# An antibody interface on bacterial ferredoxin-1

An isoleucine on a loop of bacterial ferredoxin-1 marked this site, surrounded by aromatic side chains from the heavy chain of an antibody Fv. The target is a small iron-sulfur electron carrier. All structures and outcomes described here were predicted by computer, and none came from an experiment.

Target sequence: MARKFYVDQDECIACESCVEIAPGAFAMDPEIEKAYVKDVEGASQEEVEEAMDTCPVQCIHWEDE

Starting design: VH: QVQLVQSGAEVKKPGASVKLSCKASGYTSTRAFDHWVRQAPGQSLEWLGWINLRYGYTQYSQKFQDRVTITRDTSARTSYMELSSLRSGDTAVYFCAREPITRRRYGIQYWGKGTLVTVSS VL: DIQMTQSPDSLAVSLGERATINCKSSQSLLGRYRRRNYLAWYQQKPGQPPKVLIYWGSNRFSGVPDRFSASGSGTDFTLTISSLQAADVAVYYCHQNLQMPPTFGQGTKVEIK

Folding the sequences together gives this model.
Amino acid sequence: MARKFYVDQDECIACESCVEIAPGAFAMDPEIEKAYVKDVEGASQEEVEEAMDTCPVQCIHWEDE
Amino acid sequence: QVQLVQSGAEVKKPGASVKLSCKASGYTSTRAFDHWVRQAPGQSLEWLGWINLRYGYTQYSQKFQDRVTITRDTSARTSYMELSSLRSGDTAVYFCAREPITRRRYGIQYWGKGTLVTVSS
Amino acid sequence: DIQMTQSPDSLAVSLGERATINCKSSQSLLGRYRRRNYLAWYQQKPGQPPKVLIYWGSNRFSGVPDRFSASGSGTDFTLTISSLQAADVAVYYCHQNLQMPPTFGQGTKVEIK
């Protein structure tokens, strides 16, 4: 099973960097204007880690931490 | 090419508020953060807060969060910073600065020329 | 908040000589996955806004002259001007954007001796 991760939407400031880095895993929710994980298998671990590092508020997390 | 045009100098009395504006000219995208940073005479740079130009989300420095409000008008490609309850220690040049949203965080690339706010009795 | 401390506070250097500016952060500026240091260097000439010179600890922005170089990792960083020119008279700031709020060093004033 792919390792699960999520966006803390309370902290998300909608920079969209995660969507640009890993468009297969992240998308913007048009109703709340925040990022979310659409597919945990939609990006490599390297891409997910890059999105985590790039987030200016560090709001993307692995569920198992 | 991209210029950030800031509103003019302000002279205020203690206890007043000031609202400064920052308008982008030339080709610009709303996929950016506007930072507001001040510099008191002879002092370092001090970050006040930022705003996501497209969505309007803000964060503020804890030191200023009770007194600063940053807003934007996307149709005018303009951000605003309002500082209330002014005191003499707020005398500074206030910069707006634009950080484009990209896959990478390169730092703050575009700076306005700054607006001098003088607070005196 | 991550504190940024520069040394020296001011520096006088003869034209054509090397200027060295140090910056120390109170916490490591390496990202969680150790891909890059979230440290930038800014130049502020008299009467002007800051201008970014270096990102990620050591990378020059396009258009920044080769005489500017930077190194360091973690908590200790250095900006070097290999051959000082008159145009380099400015205050130089290090800046971190790893952790909110982003913070600046107190600045290092570089003058011609």
């Amino acid at each position: 099973m792919a390792r699960k991760f999520y966006v803390d939407q309370d902290e998300c400031i909608a920079c969209e960097s995660c969507v640009e880095i890993a468009p297969g895993a992240f998308a913007m929710d048009p109703e709340i204007e925040k990022a979310y994980v659409k597919d945990v298998e939609g990006a490599s671990q390297e891409e997910v880690e890059e999105a985590m590092d790039t987030c200016p508020v560090q709001c993307i997390h692995w569920e198992d931490e | 090419q991209v210029q950030l045009v800031q509103s003019g100098a302000e002279v205020k009395k203690p206890g007043a508020s000031v609202k400064l504006s920052c308008k982008a000219s030339g080709y610009t995208s709303t996929r950016a953060f506007d930072h507001w940073v001040r510099q008191a005479p002879g002092q370092s740079l001090e970050w006040l807060g930022w705003i996501n130009l497209r969505y309007g989300y803000t964060q503020y420095s804890q030191k200023f969060q009770d007194r600063v409000t940053i807003t934007r008008d996307t149709s005018a490609r303009t951000s605003y910073m309002e500082l209330s309850s002014l005191r003499s220690g707020d005398t500074a040049v206030y910069f707006c600065a634009r950080e484009p949203i990209t896959r990478r965080r390169y730092g703050i690339q575009y700076w306005g020329k700054g607006t001098l706010v003088t607070v005196s009795s | 908040d991550i504190q940024m401390t520069q040394s020296p506070d001011s520096l006088a250097v003869s034209l054509g000589e090397r200027a060295t500016i140090n910056c120390k952060s109170s916490q490591s500026l390496l990202g969680r996955y150790r891909r890059r240091n979230y440290l930038a260097w800014y130049q502020q000439k008299p009467g002007q806004p800051p201008k970014v010179l270096i990102y990620w600890g050591s990378n020059r922005f396009s258009g920044v002259p080769d005489r500017f170089s930077a190194s360091g990792s973690g908590t200790d960083f250095t900006l070097t001007i290999s051959s000082l020119q008159a145009a380099d008279v400015a205050v130089y700031y290090c800046h971190q954007n790893l952790q909110m709020p982003p913070t600046f060093g107190q600045g290092t004033k570089v003058e011609i001796k």

Numbering runs sequentially along each chain, not by an antibody scheme. Antibody residues are labelled heavy-chain or light-chain, and unlabelled residues belong to the target.

At the start, the heavy chain covered target Ile13, Ala14, Cys15 and Pro56 and formed salt bridges with Glu16 and Glu20. The light chain faced an acidic helix bearing Glu46, Glu49, Glu50 and Asp53. Each round mutated the best design so far, called the reference, and was compared with it.

## The acidic helix and the Ile13 loop

Round 1 changed light-chain arginine 32 to asparagine in CDR-L1, where the arginine formed a salt bridge with the target's terminal Glu65. The mutation was predicted to be neutral and was not kept. The bridge disappeared, but the asparagine's backbone hydrogen-bonded to Asp53 and light-chain Tyr33 gained a bond to Glu65, which may have compensated.

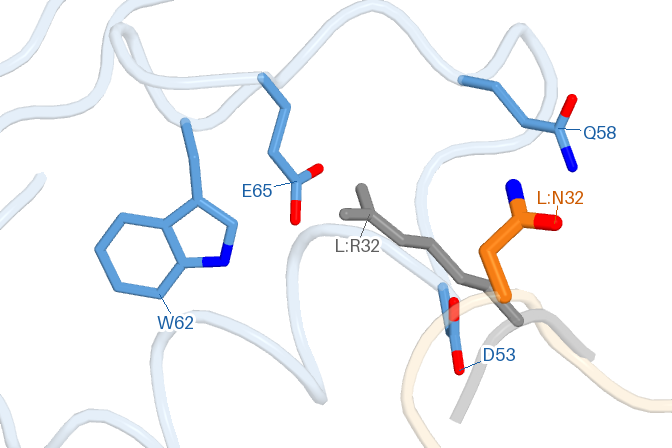
Light-chain arginine 32 (gray) to asparagine (orange), with target Asp53, Gln58, Trp62 and Glu65 in blue. Each close-up shows one of several predicted models, with close polar atoms joined by dashes; the discussion ignores those that don't recur across predictions.

In round 2, the mutation was heavy-chain phenylalanine 33 to tryptophan, at a CDR-H1 position resting against Ile13 and Cys15. The design ranked about the same, and the reference stood. The larger ring touched the same residues while contacts elsewhere came and went, so its extra surface apparently added little.

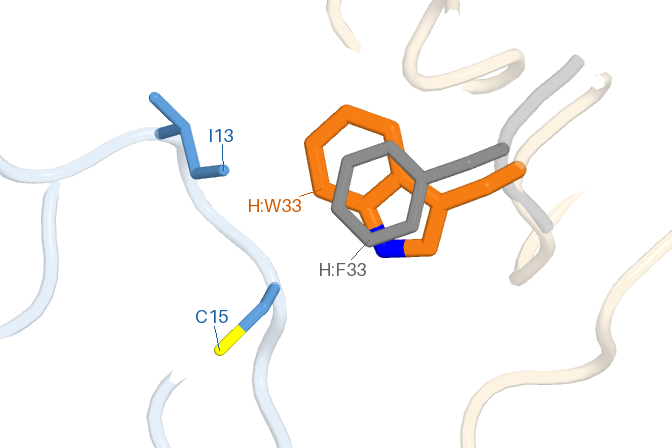
Heavy-chain phenylalanine 33 to tryptophan, beside target Ile13 and Cys15.

Round 3 changed light-chain tyrosine 38 to tryptophan in CDR-L1. The tyrosine had hydrogen-bonded to the backbone of Asp53. This design ranked better and became the reference. Tryptophan gave up that bond and lay against Thr54, suggesting that broad contact with the helix was worth more here than a polar bond for which water competes.

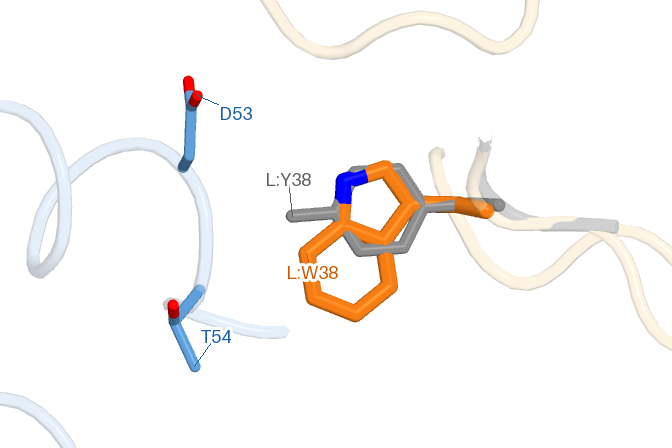
Light-chain tyrosine 38 to tryptophan, with target Asp53 and Thr54.

Round 4 combined two CDR-H2 mutations, heavy-chain tyrosine 57 to asparagine and heavy-chain glutamine 59 to asparagine. The tyrosine had covered Ile13, Ala14, Glu33 and Lys34 and bonded to the backbone of Ile32 and Glu33, whereas the glutamine only grazed Val57. The pair was predicted to be strongly deleterious and was discarded. Heavy-chain Asn57 retained only Ala14, and heavy-chain Asn59 met Ile13. Losing a ring that spanned separate stretches of the target was the likelier cause, though neither mutation was tested alone.

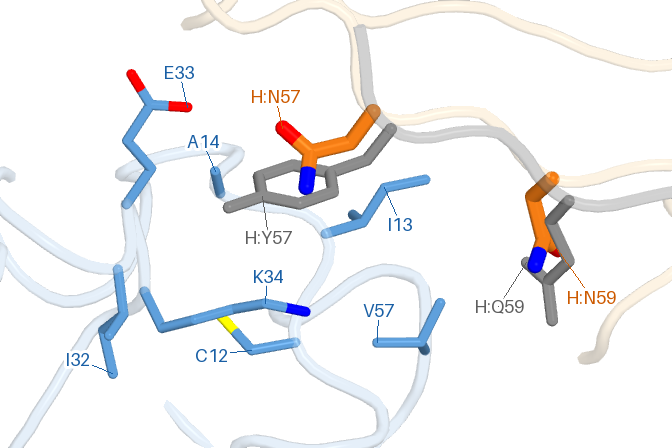
Heavy-chain tyrosine 57 and glutamine 59, each to asparagine, near target Ile13, Ala14, Glu33, Lys34 and Val57.

Round 5 paired heavy-chain isoleucine 101 to leucine, in CDR-H3, with light-chain tyrosine 33 to leucine, in CDR-L1. The isoleucine had touched Cys15; the tyrosine had lain along Glu49, Met52 and Asp53 and hydrogen-bonded to Trp62. The result was inferior by the score. Heavy-chain Leu101 still touched Cys15. Light-chain Leu33 kept a backbone bond to Asp53 but left Met52 and Trp62 to sit among Glu46, Glu49 and Glu50. That charged setting probably suited leucine poorly, although the mutations' effects could not be separated.

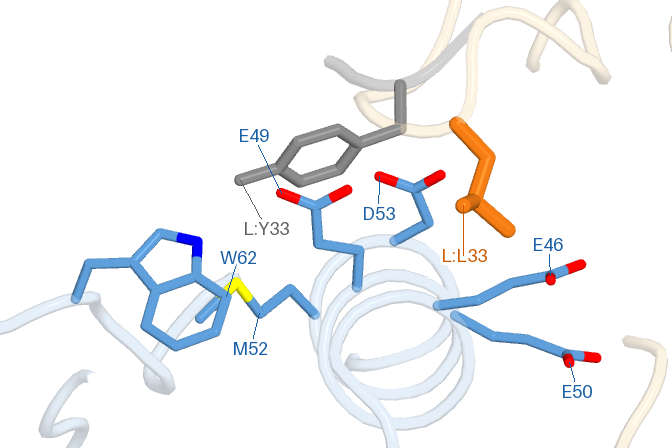
Light-chain tyrosine 33 to leucine, with target Glu46, Glu49, Glu50, Met52, Asp53 and Trp62.

## The glutamates on either flank

Round 6 changed heavy-chain arginine 31 to asparagine, replacing a CDR-H1 residue that formed a salt bridge with Glu20. This was predicted to impair binding, so the arginine stayed. Asparagine merely brushed Glu16, and presumably lacked both the reach and the charge to engage these glutamates.

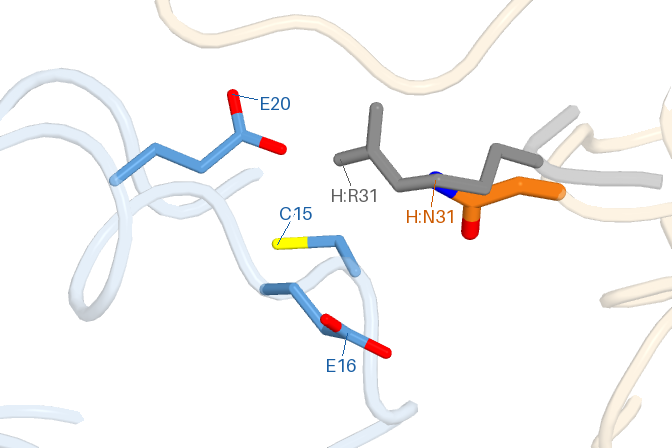
Heavy-chain arginine 31 to asparagine, near target Cys15, Glu16 and Glu20.

Round 7 brought heavy-chain glutamine 59 to leucine together with light-chain arginine 32 to lysine. The glutamine had minimal contact with Val57, while the arginine paired with Glu65 and bonded to Asp53 through its own backbone. The design was superior by the score, and both mutations entered the reference. Leucine still only skimmed Val57, and lysine reproduced the arginine's interactions, so the contacts did not explain the gain.

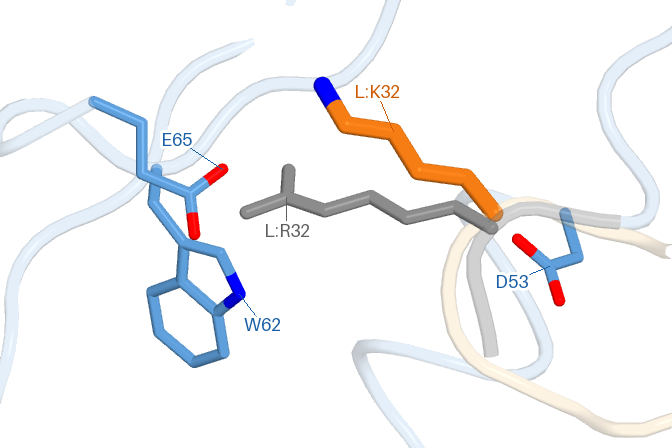
Light-chain arginine 32 to lysine, with target Asp53, Trp62 and Glu65.

Round 8 changed light-chain tyrosine 33 to arginine and light-chain arginine 34 to methionine. In the reference, the tyrosine touched Glu49, Met52, Asp53, Trp62 and Glu65, and the arginine formed salt bridges with Glu46 and Glu50. The variant ranked worse and was dropped. Light-chain Arg33 paired with Glu65 but missed Trp62, and light-chain Lys32 lost its own Glu65 bridge. Uncharged methionine could not maintain the bridges to the helix. Either mutation might have accounted for the decline.

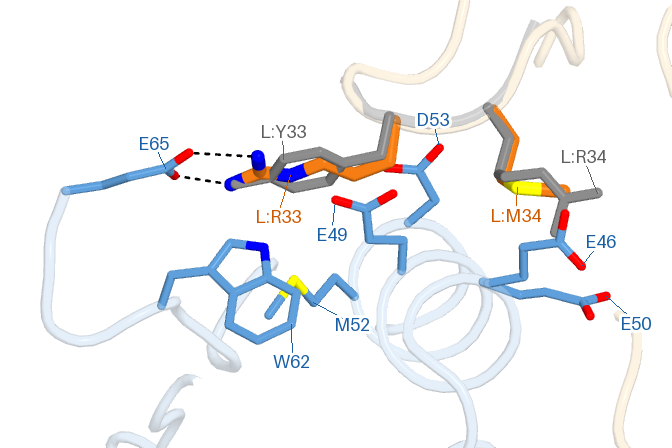
Light-chain tyrosine 33 to arginine and arginine 34 to methionine, facing target Glu46, Glu50, Asp53, Trp62 and Glu65.

In round 9, heavy-chain arginine 31 to tyrosine accompanied heavy-chain phenylalanine 33 to tryptophan. The arginine had paired with Glu16 and Glu20, and the phenylalanine had covered Ile13 and Cys15. Together the mutations were predicted to be deleterious. Tyrosine replaced the salt bridges with hydrogen bonds and packing, tryptophan kept the old ring's partners, and heavy-chain Asn52 lost its bond to the Ile13 backbone. Because the tryptophan alone had been neutral in an earlier reference, the missing charge seemed the likelier cause, in line with round 6.

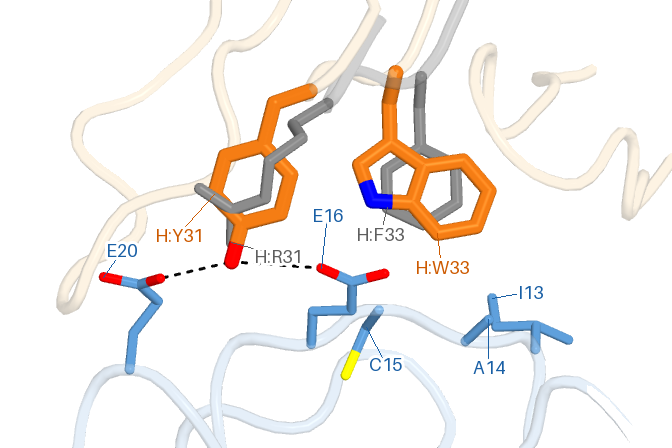
Heavy-chain arginine 31 to tyrosine and phenylalanine 33 to tryptophan, with target Ile13, Cys15, Glu16 and Glu20.

Round 10 made a single mutation, light-chain tyrosine 33 to lysine, where the ring stretched from the helix to Trp62 and hydrogen-bonded to Glu65. It ranked worse than the reference. Like the arginine of round 8, lysine paired with Glu65 while the Trp62 contact and the bridge from light-chain Lys32 vanished. The added charge seemingly just took over its neighbor's partner. Leucine, arginine and lysine had all lost Trp62, suggesting that tyrosine's shape mattered here.

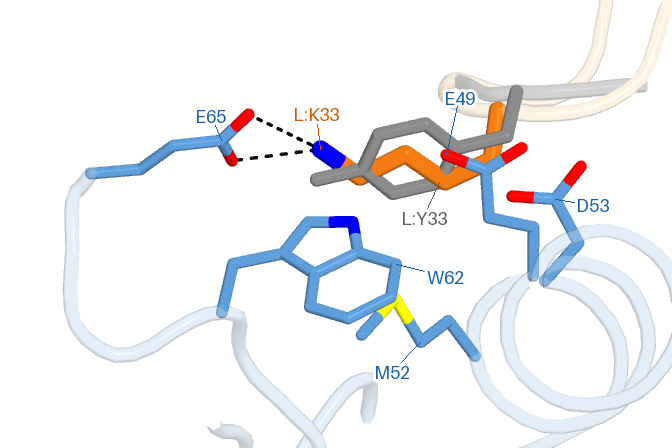
Light-chain tyrosine 33 to lysine, among target Glu49, Met52, Asp53, Trp62 and Glu65.

## Around Ile13 and Pro56

Round 11 reverted heavy-chain leucine 59 to glutamine, at a position in only faint contact with Val57. The reversal was predicted to be neutral, and leucine remained in the reference. Glutamine now settled against Ile13. Since either residue served, the gain in round 7 probably came mainly from light-chain Lys32.

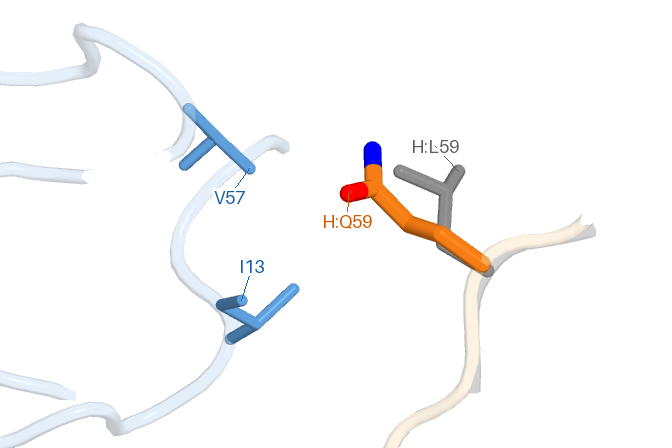
Heavy-chain leucine 59 to glutamine, with target Ile13 and Val57.

Round 12 changed heavy-chain asparagine 52 to serine in CDR-H2, where the asparagine hydrogen-bonded to the backbone of Ile13 and Ala14. Serine proved inferior by the score and was not adopted. It made neither bond and scarcely reached Ile13. Bonds to a backbone demand precise distance and direction, which the shorter side chain probably could not supply.

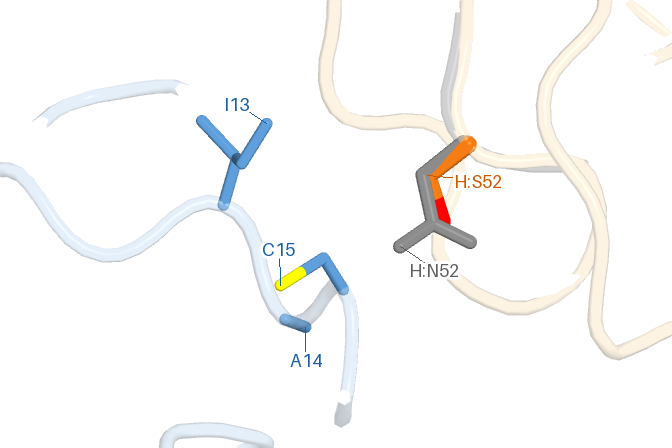
Heavy-chain asparagine 52 to serine, beside target Ile13, Ala14 and Cys15.

Round 13 joined heavy-chain arginine 105 to valine, in CDR-H3, with light-chain tryptophan 38 to serine. Both original residues had leaned on Thr54, and the arginine also bonded to its backbone and touched Pro56. The design ranked far worse and was rejected. Neither replacement held a lasting contact with the target, and a hydrogen bond to Ser17 and a salt bridge to Glu50 were lost elsewhere. Shrinking both side chains likely uncovered this patch, though each one's share was unknown.

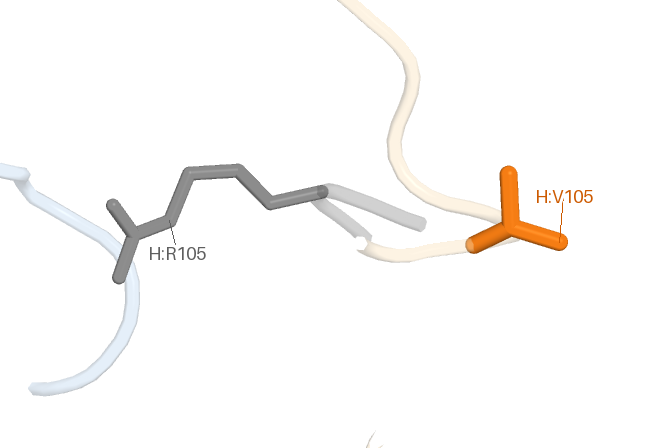
Heavy-chain arginine 105 to valine, with the old binder overlaid on the new pose and no target residue near enough to draw.

Round 14 changed heavy-chain tyrosine 57 to aspartate and light-chain arginine 34 to asparagine. The tyrosine had linked the Ile13 loop to the stretch from Ile32 to Lys34, and the arginine had paired with Glu46 and Glu50. The combination was predicted to impair binding, leaving the reference unchanged. Aspartate touched Ile13 and formed a salt bridge with Lys34 but lost the bonds to the target backbone. Asparagine traded the arginine's bridges for a hydrogen bond to Glu50. The new charge pair apparently could not offset the combined losses.

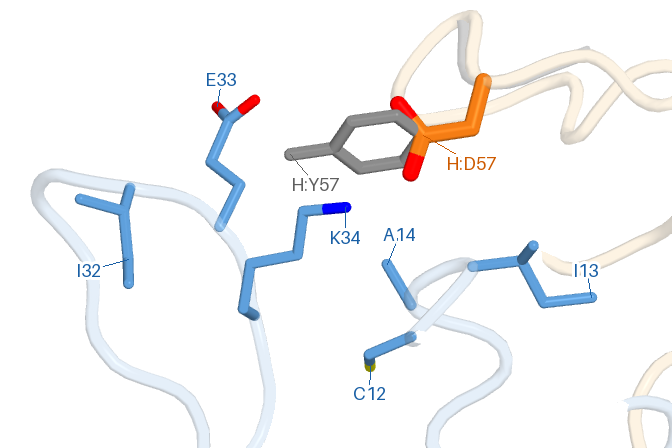
Heavy-chain tyrosine 57 to aspartate, with target Ile13, Ala14, Ile32, Glu33 and Lys34.

## The Ser17 edge and the light-chain rim

Round 15 combined heavy-chain threonine 102 to glutamine with light-chain lysine 32 to arginine. The threonine, in CDR-H3, had bonded through its backbone to Ser17, and the lysine had engaged Asp53 and Glu65. This variant ranked worse and was set aside. Glutamine lost the Ser17 bond and only grazed Ser17 and Glu20, while arginine kept the lysine's contacts. The lost bond may have mattered, but so may undoing the lysine from round 7.

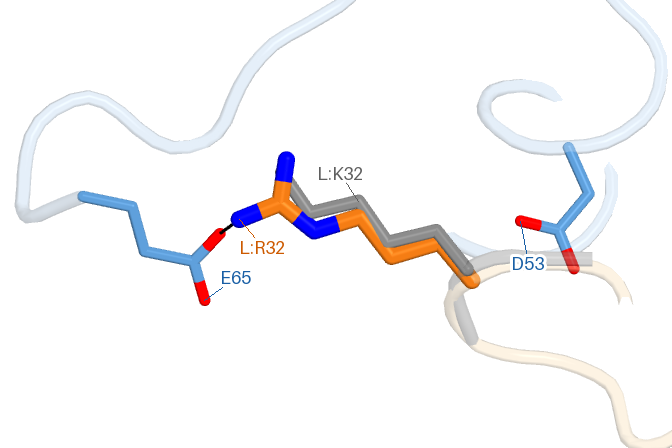
Light-chain lysine 32 to arginine, with target Asp53 and Glu65.

Round 16 changed heavy-chain threonine 102 to glycine, at the same backbone contact with Ser17. The mutation was predicted to be beneficial and was carried into the reference. Glycine preserved the hydrogen bond without any side chain. Its small size or conformational freedom may have let the loop sit more comfortably, although the contacts themselves showed no cause.

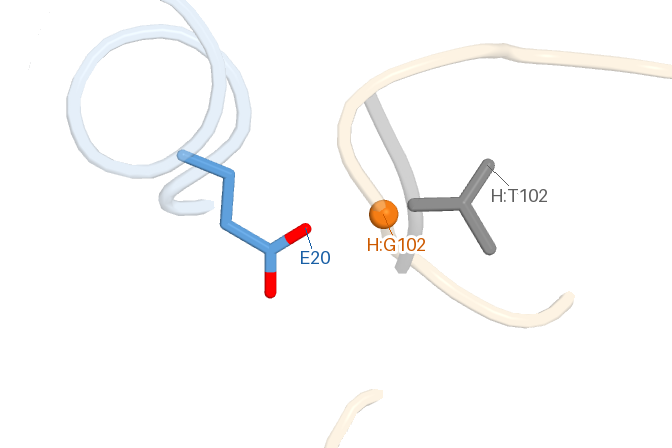
Heavy-chain threonine 102 to glycine, near target Glu20.

Round 17 changed light-chain asparagine 59 to lysine, at a CDR-L2 position with no persistent target contact. The design was about level with the reference by the score and was not kept. Lysine found no steady partner either, though light-chain Trp38 gained contact with Asp53. Even against an acidic target, an unpaired positive charge seemed to offer little.

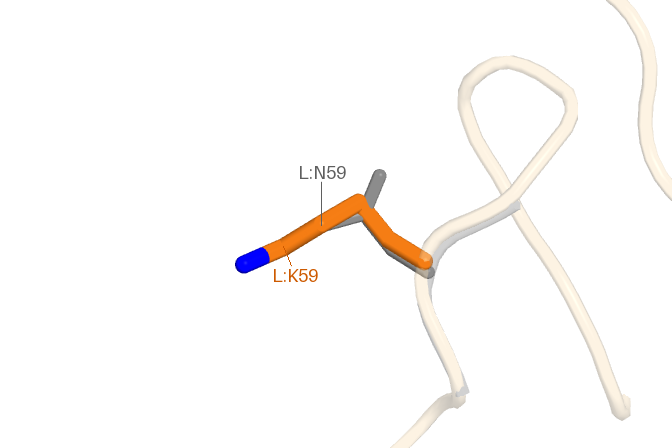
Light-chain asparagine 59 to lysine, with no target residue close enough to show.

## The whole interface

The best design was that of round 16, which carried light-chain arginine 32 to lysine, light-chain tyrosine 38 to tryptophan, heavy-chain glutamine 59 to leucine and heavy-chain threonine 102 to glycine. It ranked far better than the start, and its interface was predicted with confidence.

Final design: VH: QVQLVQSGAEVKKPGASVKLSCKASGYTSTRAFDHWVRQAPGQSLEWLGWINLRYGYTLYSQKFQDRVTITRDTSARTSYMELSSLRSGDTAVYFCAREPIGRRRYGIQYWGKGTLVTVSS VL: DIQMTQSPDSLAVSLGERATINCKSSQSLLGKYRRRNWLAWYQQKPGQPPKVLIYWGSNRFSGVPDRFSASGSGTDFTLTISSLQAADVAVYYCHQNLQMPPTFGQGTKVEIK

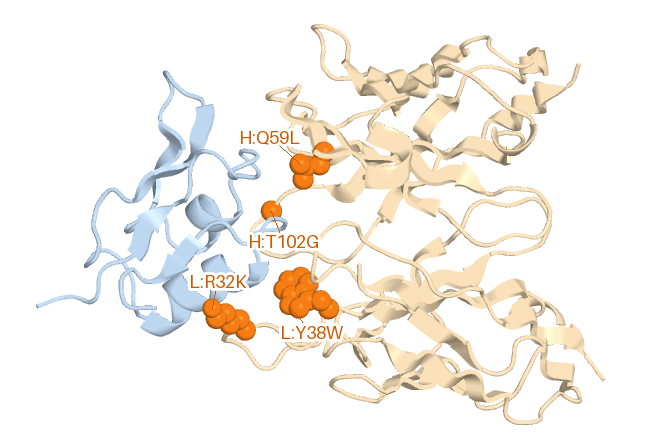
The final complex, with the target pale blue, the binder pale orange and side chains that differ from the start as orange spheres.

At the center, the predictions favored aromatic cover and well-placed bonds to the target backbone: heavy-chain Tyr57 spanning Ile13 to Lys34, and heavy-chain Asn52 holding Ile13 and Ala14. Large side chains suited the Thr54 and Pro56 patch, namely light-chain Trp38 and heavy-chain Arg105, while light-chain Tyr33 linked the acidic helix to Trp62. The evidence for heavy-chain Tyr57 and heavy-chain Arg105 came only from paired mutations.

On the flanks, they favored long, positive side chains with acidic partners in reach: heavy-chain Arg31 by Glu20, and probably light-chain Lys32 by Glu65 and light-chain Arg34 by Glu46 and Glu50. Glycine was preferred at heavy-chain position 102, where the backbone made the contact. Heavy-chain position 33 accepted phenylalanine or tryptophan, and heavy-chain position 59 leucine or glutamine. The predictions argued against shortening the central side chains, neutralizing the arginines that faced the helical glutamates, or trading a well-seated tyrosine for a new salt bridge.